Student: The target is a bacterial DUF1810 domain-containing protein, with this sequence: MTGDEIPNQRRRAEATDPYRLCRFREAQDTGNTYHLAVAELRAGRKASHWMWVVFPQIAGLVLSAMARTYAISSLHEARAFLEDPILGFRLVESASILTELSGRAAHEIFGQTDAVKLRSSMTLFACAAPGEPVFQRVLDQYFGGVADDATRRLPRPLLPGRRISERSPSP

The starting minibinder is: SYAERLLAAGSRLAENRVLVEILSSEDPREKLREAAEALIRSGNARAIRRYRDFLDGKRQSYPELYREFSGRLEEALRRA

Structure prediction before any mutation:
Amino acid sequence: MTGDEIPNQRRRAEATDPYRLCRFREAQDTGNTYHLAVAELRAGRKASHWMWVVFPQIAGLVLSAMARTYAISSLHEARAFLEDPILGFRLVESASILTELSGRAAHEIFGQTDAVKLRSSMTLFACAAPGEPVFQRVLDQYFGGVADDATRRLPRPLLPGRRISERSPSP
Amino acid sequence: SYAERLLAAGSRLAENRVLVEILSSEDPREKLREAAEALIRSGNARAIRRYRDFLDGKRQSYPELYREFSGRLEEALRRA
Repeated sequence: MTGDEIPNQRRRAEATDPYRLCRFREAQDTGNTYHLAVAELRAGRKASHWMWVVFPQIAGLVLSAMARTYAISSLHEARAFLEDPILGFRLVESASILTELSGRAAHEIFGQTDAVKLRSSMTLFACAAPGEPVFQRVLDQYFGGVADDATRRLPRPLLPGRRISERSPSP
Repeated sequence: SYAERLLAAGSRLAENRVLVEILSSEDPREKLREAAEALIRSGNARAIRRYRDFLDGKRQSYPELYREFSGRLEEALRRA
């Protein structure tokens, strides 16, 4: 054993978690971050820093180190996120809390910058799972049903041997 | 019932939707207890395992339900 990052351990981790979704679980669990996020959402006012890890965005929208670390690389990663038994539940839970609030605009809950991140995140997951209505419900309630066009336009190559939604996608 | 919907769910998203609906309902503790009892009676290993994992994740919010059902869910999994 060479005493550095062991390639075999890295390859085994990539085989079991190819998108390294563990980065989200670890960030959400550190310091009870997810529990705190739920409490702040229920109170209708985000007060601490968890937006990147609770409501992730597609890669390419923002270039900061945090944005790159917690960027979702593709619709396939977004679907894997939703299939994760912890992360998928948490995303549906946090989105559902937002649909249960009333009397507040997204910027009043999140501030202007993070409200933009919410719209981008909900657009991504609405595309990834059109059969799950909660993401579109957040877009309807807080953004007039208007998706984030930048998220929809970013390149997402289809995986080999798989057709997502249509046989002949529009440009 | 919520337990019937959990047993019938064909995907993780469908399961997650049901669980979130329970948490958003009036008196979620009663409904969580009822679902746990019904899932244990069902003997369905997949649903029992999913509910155990969910309840573990809600341990801080519902500590008495965790204490009441943690051992019973584990025993039900051993029998399933």

All structures and binding changes here are computed, and none is confirmed by measurement.

The first variant combines Ser24Arg and Gln60Asn. Binder Ser24 hydrogen-bonds to target Glu100, and binder Gln60 grazes target Asn32 and His35. How is binding affected?

Tutor: Binding is predicted to suffer, so the starting sequence remains the working design. The variant has no reliable placement on the target. Arginine may be too long to replace serine's hydrogen bond, but either substitution could be responsible.

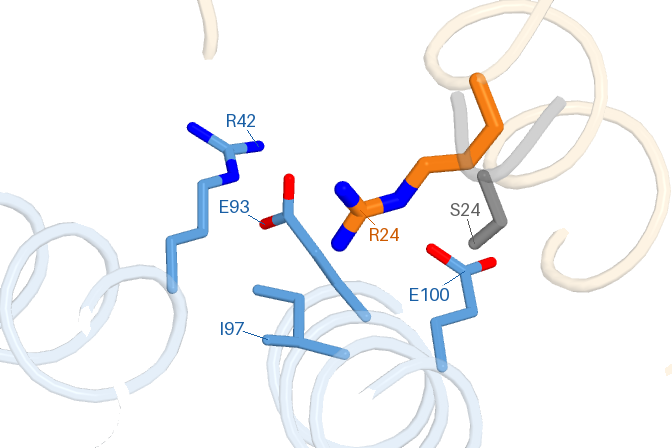
Ser24Arg near target Glu93 and Glu100, with the old side chain gray, the new one orange and target residues blue. Dashes in these pictures mark polar contacts in a single prediction; a bond that most other predictions lack is treated as absent in the text.

Student: Binder Arg41, in helix 3, has no lasting contact with the target. What does Arg41Ala do to complex formation?

Tutor: It is predicted to leave it about the same, and is not kept. Alanine makes no steady contact either, which suggests this position lies outside the interface.

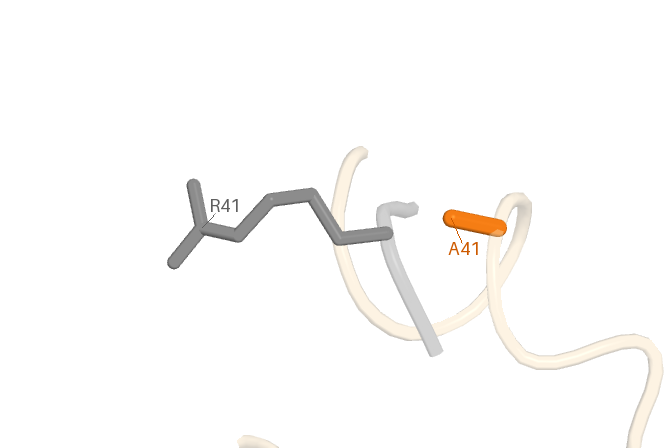
Arg41Ala, with no target residue near enough to draw.

Student: Binder Arg17 forms a salt bridge with target Glu132, while binder Gln60 brushes target Asn32 and His35. Could Arg17Glu with Gln60Arg boost binding?

Tutor: No, predicted binding drops sharply, and neither is kept. No dependable bound arrangement emerges. Putting a carboxylate opposite target Glu132 plausibly turns attraction into repulsion, although Gln60Arg may contribute.

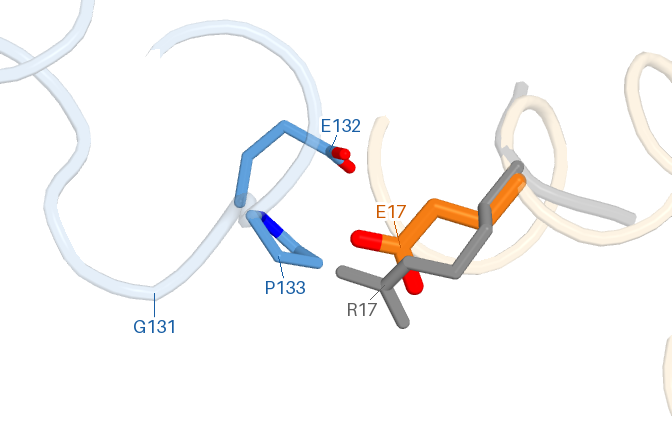
Arg17Glu overlaid on the earlier pose, beside target Gly131, Glu132 and Pro133.

Student: What about Arg17Glu with Leu13Ile? Binder Leu13 rests against target Leu82 and Glu132, beside that salt bridge.

Tutor: Binding is expected to suffer badly, so the working design stands. The new contacts are uncertain. Both variants containing Arg17Glu fare poorly, which fits charge repulsion, but neither isolates it. Isoleucine also branches closer to the backbone than leucine and may fit differently.

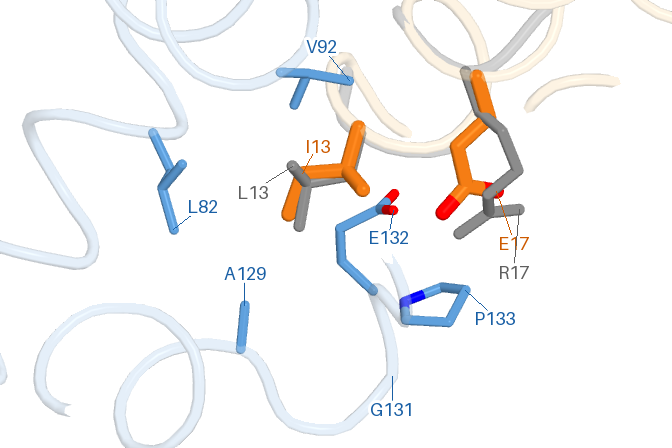
Leu13Ile and Arg17Glu overlaid on the earlier pose, near target Leu82 and Glu132.

Student: Binder Arg12 hydrogen-bonds to the backbone of target Glu83 and lies against it and target Pro85. Binder Arg50 has no steady partner on the target. How do Arg12Tyr and Arg50His affect complex formation?

Tutor: Complex formation is predicted to be favoured, and both enter the working design. Binder Tyr12 packs against target Glu83 without the hydrogen bond, and binder His50 meets target Pro85. Binder Asn16 loses its contact with target Val92. A histidine ring against proline may add useful packing, but the gain cannot be assigned to either substitution.

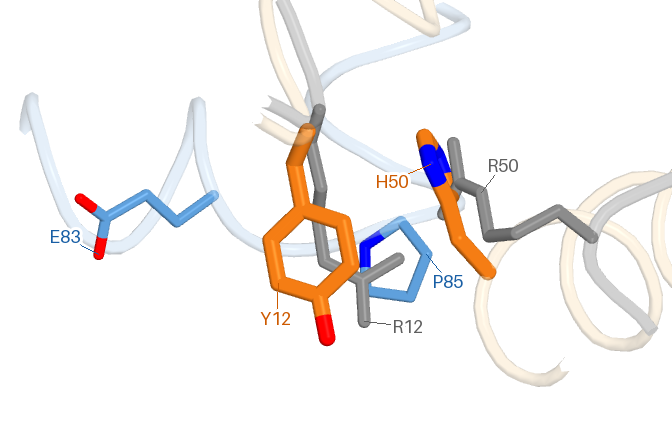
Arg12Tyr and Arg50His with target Glu83 and Pro85.

Student: Binder Asn16, in helix 2, sits against target Phe89. Could Asn16His strengthen binding?

Tutor: No, it is predicted to weaken binding greatly, so asparagine stays. The variant cannot be placed with confidence. My inference is that the space beside target Phe89 suits a small amide better than a ring.

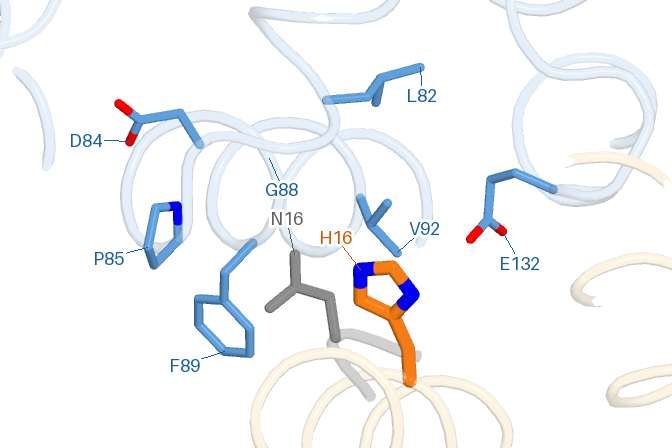
Asn16His among target Pro85, Gly88, Phe89 and Val92.

Student: Binder Leu23 also touches target Phe89. How would you characterise Leu23Tyr?

Tutor: Modelled binding suffers severely, and leucine is retained. There is no trustworthy complex to inspect. Leucine offers the aromatic ring a compact nonpolar surface, whereas tyrosine may crowd it or bury a hydroxyl without a partner.

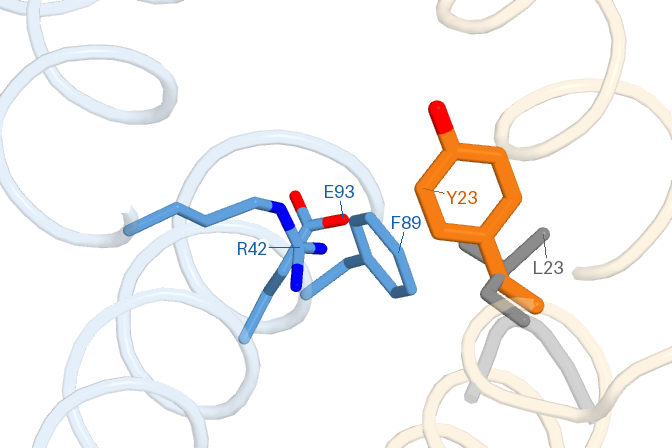
Leu23Tyr overlaid on the earlier pose, near target Arg42, Phe89 and Glu93.

Student: Binder Asn16 and Phe54 reach target Phe89 from helices 2 and 4. What do you predict for Asn16Glu with Phe54Tyr?

Tutor: Complex formation is predicted to be strongly disfavoured, and both are dropped. The bound geometry is unresolved. A new charge or hydroxyl could be costly to strip of water beside target Phe89, and I cannot separate the two.

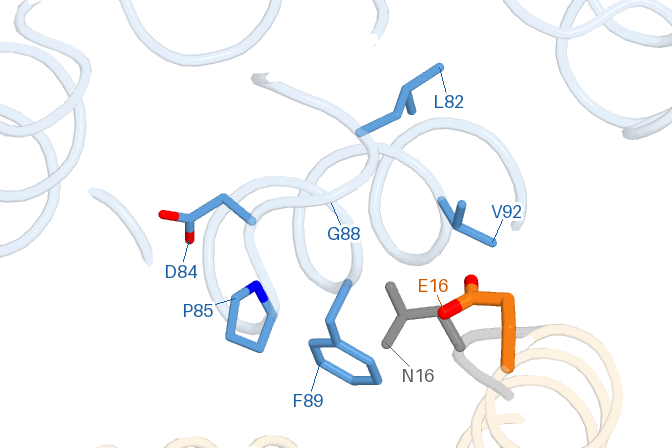
Asn16Glu overlaid on the earlier pose, near target Asp84, Gly88 and Phe89.

Student: Binder Arg17 now bridges to target Glu132, touches target Pro133 and lies near the like charge of target Arg137. Binder Val20 nestles against target Phe89, Val92 and Glu93. Could Arg17Lys with Val20Ile raise affinity?

Tutor: No, computed affinity falls steeply, so neither is carried forward. Binder Lys17 only skims target Glu132, while binder Ile20 keeps valine's partners. The lost salt bridge suggests that positive charge alone cannot replace arginine's reach and shape, though isoleucine's extra bulk may also matter.

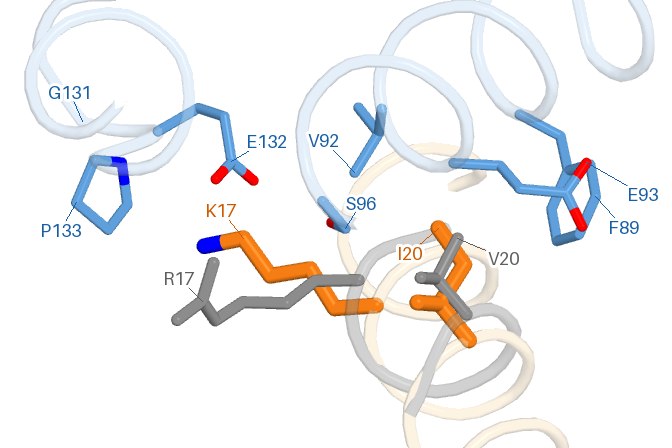
Val20Ile and Arg17Lys with target Phe89, Val92, Glu93 and Glu132.

Student: Returning to the binder asparagine against target Phe89, what is the effect of Asn16Gln?

Tutor: Binding is predicted to suffer heavily, and the working design is unchanged. No convincing placement appears. Glutamine keeps the amide and adds just one methylene, so length seems critical here.

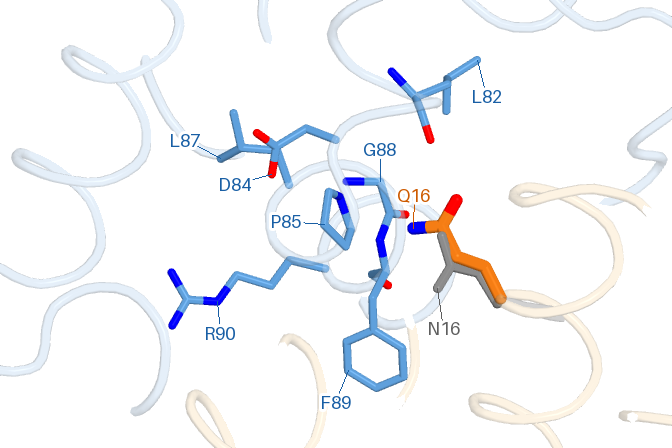
Asn16Gln overlaid on the earlier pose, near target Pro85, Gly88 and Phe89.

Student: Binder Tyr12 leans on target Glu83, and binder Ser24 hydrogen-bonds to target Glu100. How does the complex fare with Tyr12Lys and Ser24Tyr?

Tutor: Its formation is predicted to be much less favourable, so both are set aside. Binder Lys12 packs against target Glu83 and hydrogen-bonds to its backbone. Binder Tyr24 contacts and hydrogen-bonds to target Glu93 instead of Glu100, and binder Lys58 loses its salt bridge to that same Glu93. The bulky tyrosine may disrupt this polar network, though its effect is not isolated.

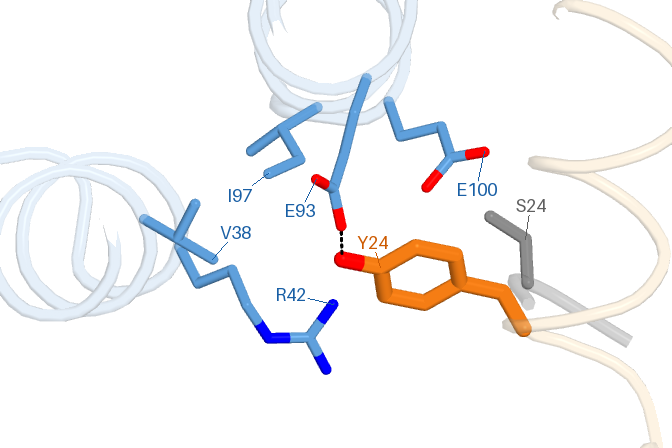
Ser24Tyr with target Glu93, Ile97 and Glu100.

Student: Binder Asn16 and Lys58 both touch target Phe89, and the lysine pairs with target Glu93. Could Asn16Trp with Lys58Tyr boost binding?

Tutor: No, a large reduction is predicted, and neither is adopted. I cannot assign new contacts reliably. Tryptophan probably overfills the space that seems tight for histidine and glutamine, and tyrosine cannot supply lysine's charge.

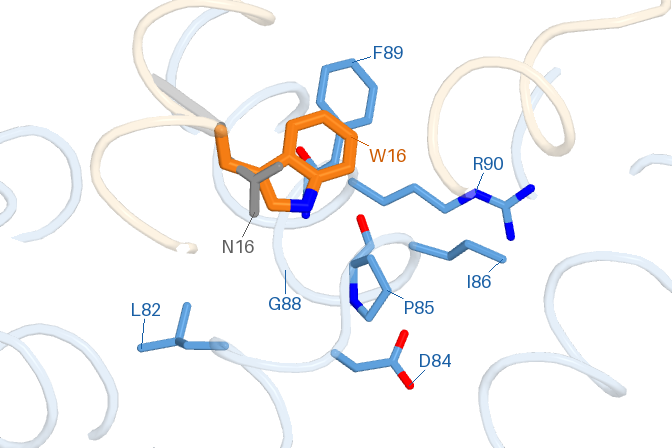
Asn16Trp overlaid on the earlier pose, near target Pro85, Gly88 and Phe89.

Student: Binder Ser61, in helix 4, makes no persistent target contact. What does Ser61Asp do to binding?

Tutor: Predicted binding improves, and the substitution joins the working design. Binder Asp61 lightly touches target His35, and binder Gln60 gains a hydrogen bond to target Asn32. A carboxylate is a reasonable partner for histidine and may help settle this edge of the interface.

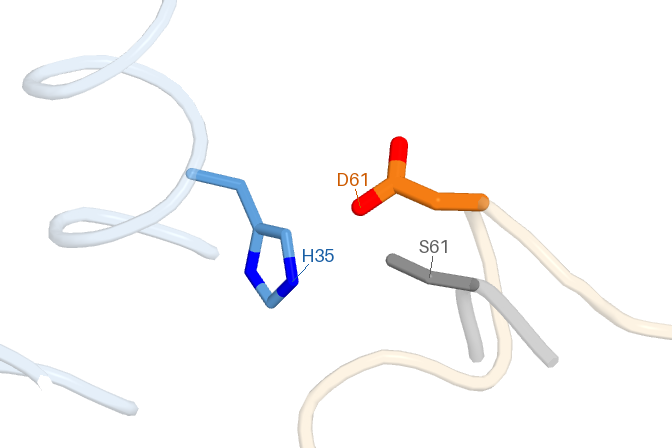
Ser61Asp beside target His35.

Student: Binder Tyr12 now rests on target Pro85, and binder Glu15 has no stable target contact. What is the outlook for Tyr12Arg with Glu15Ala?

Tutor: Complex formation is predicted to be favoured, and both are kept. Binder Arg12 regains its hydrogen bond to the backbone of target Glu83 and packs against target Glu83 and Pro85. Binder Ala15 makes no steady contact. Binder Gln60 settles against target His35, while binder His50 leaves target Pro85. The restored hydrogen bond may help, as may alanine's preference for helices or the removal of a negative charge facing an acidic surface.

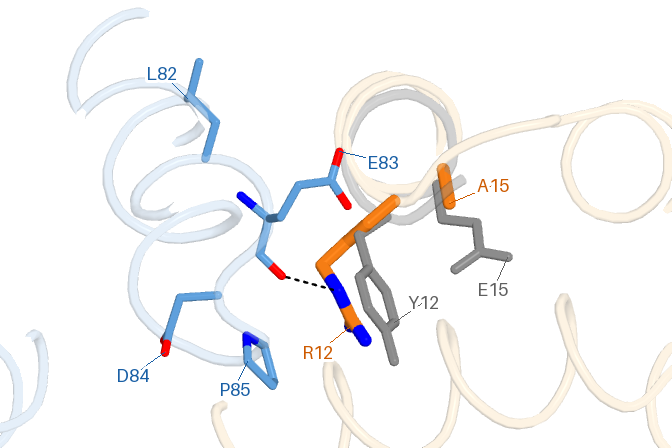
Tyr12Arg and Glu15Ala with target Glu83, Asp84 and Pro85.

Student: Binder Arg17 now only grazes target Gly131, Glu132 and Pro133, while binder Phe54 still meets target Phe89. Could Arg17Phe with Phe54Arg tighten binding?

Tutor: No, binding is expected to be far weaker, and both are discarded. The variant finds no well-defined position on the target. Replacing an aromatic partner of target Phe89 with a charged one is a plausible cause. The faint contacts of binder Arg17 do not reveal its share.

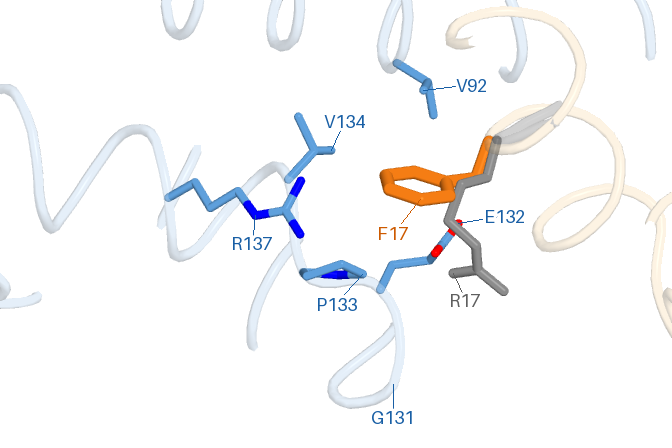
Arg17Phe near target Glu132, Pro133 and Arg137.

Student: Which design is best overall?

Tutor: The one carrying Glu15Ala, Arg50His and Ser61Asp: SYAERLLAAGSRLAANRVLVEILSSEDPREKLREAAEALIRSGNARAIRHYRDFLDGKRQDYPELYREFSGRLEEALRRA

It is predicted to bind far better than the start, with a confidently modelled interface. There, binder Asp61 hydrogen-bonds to target His35 and binder Asp53 lies against target Pro85. Binder Ala15 and His50 have no steady target contacts to explain any contribution.

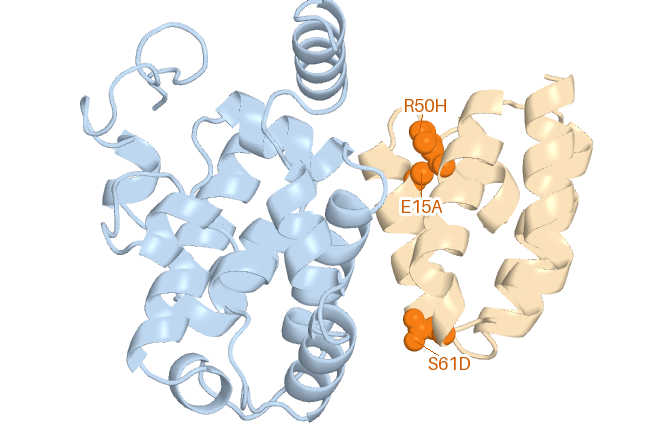
The whole final complex, with the target pale blue, the binder pale orange and the side chains changed by Glu15Ala, Arg50His and Ser61Asp as orange spheres.

Student: So what does this target want from a binder?

Tutor: The predictions favour a close fit around target Phe89, supplied by binder Asn16, Leu19, Val20 and Leu23 in helix 2, and Phe54 and Lys58 in helix 4. The clearest preferences are a short amide at binder position 16 and a compact nonpolar side chain at 23, since single enlargements there sharply reduce predicted binding. Support for binder Val20, Phe54 and the nearby Leu13 comes only from paired substitutions, and binder Leu19 is untested.

Around that centre, they favour matched polar partners: binder Arg12 for the backbone of target Glu83, a small Ser24 for target Glu100, a positive Lys58 for target Glu93, and Gln60 and Asp61 for target His35. Arginine also appears preferable at binder position 17, near target Glu132, although its salt bridge does not persist. Of these, only binder Asp61 is tested alone. The predictions argue against extra bulk or new charges beside target Phe89, an acid facing target Glu132, and large side chains at binder position 24.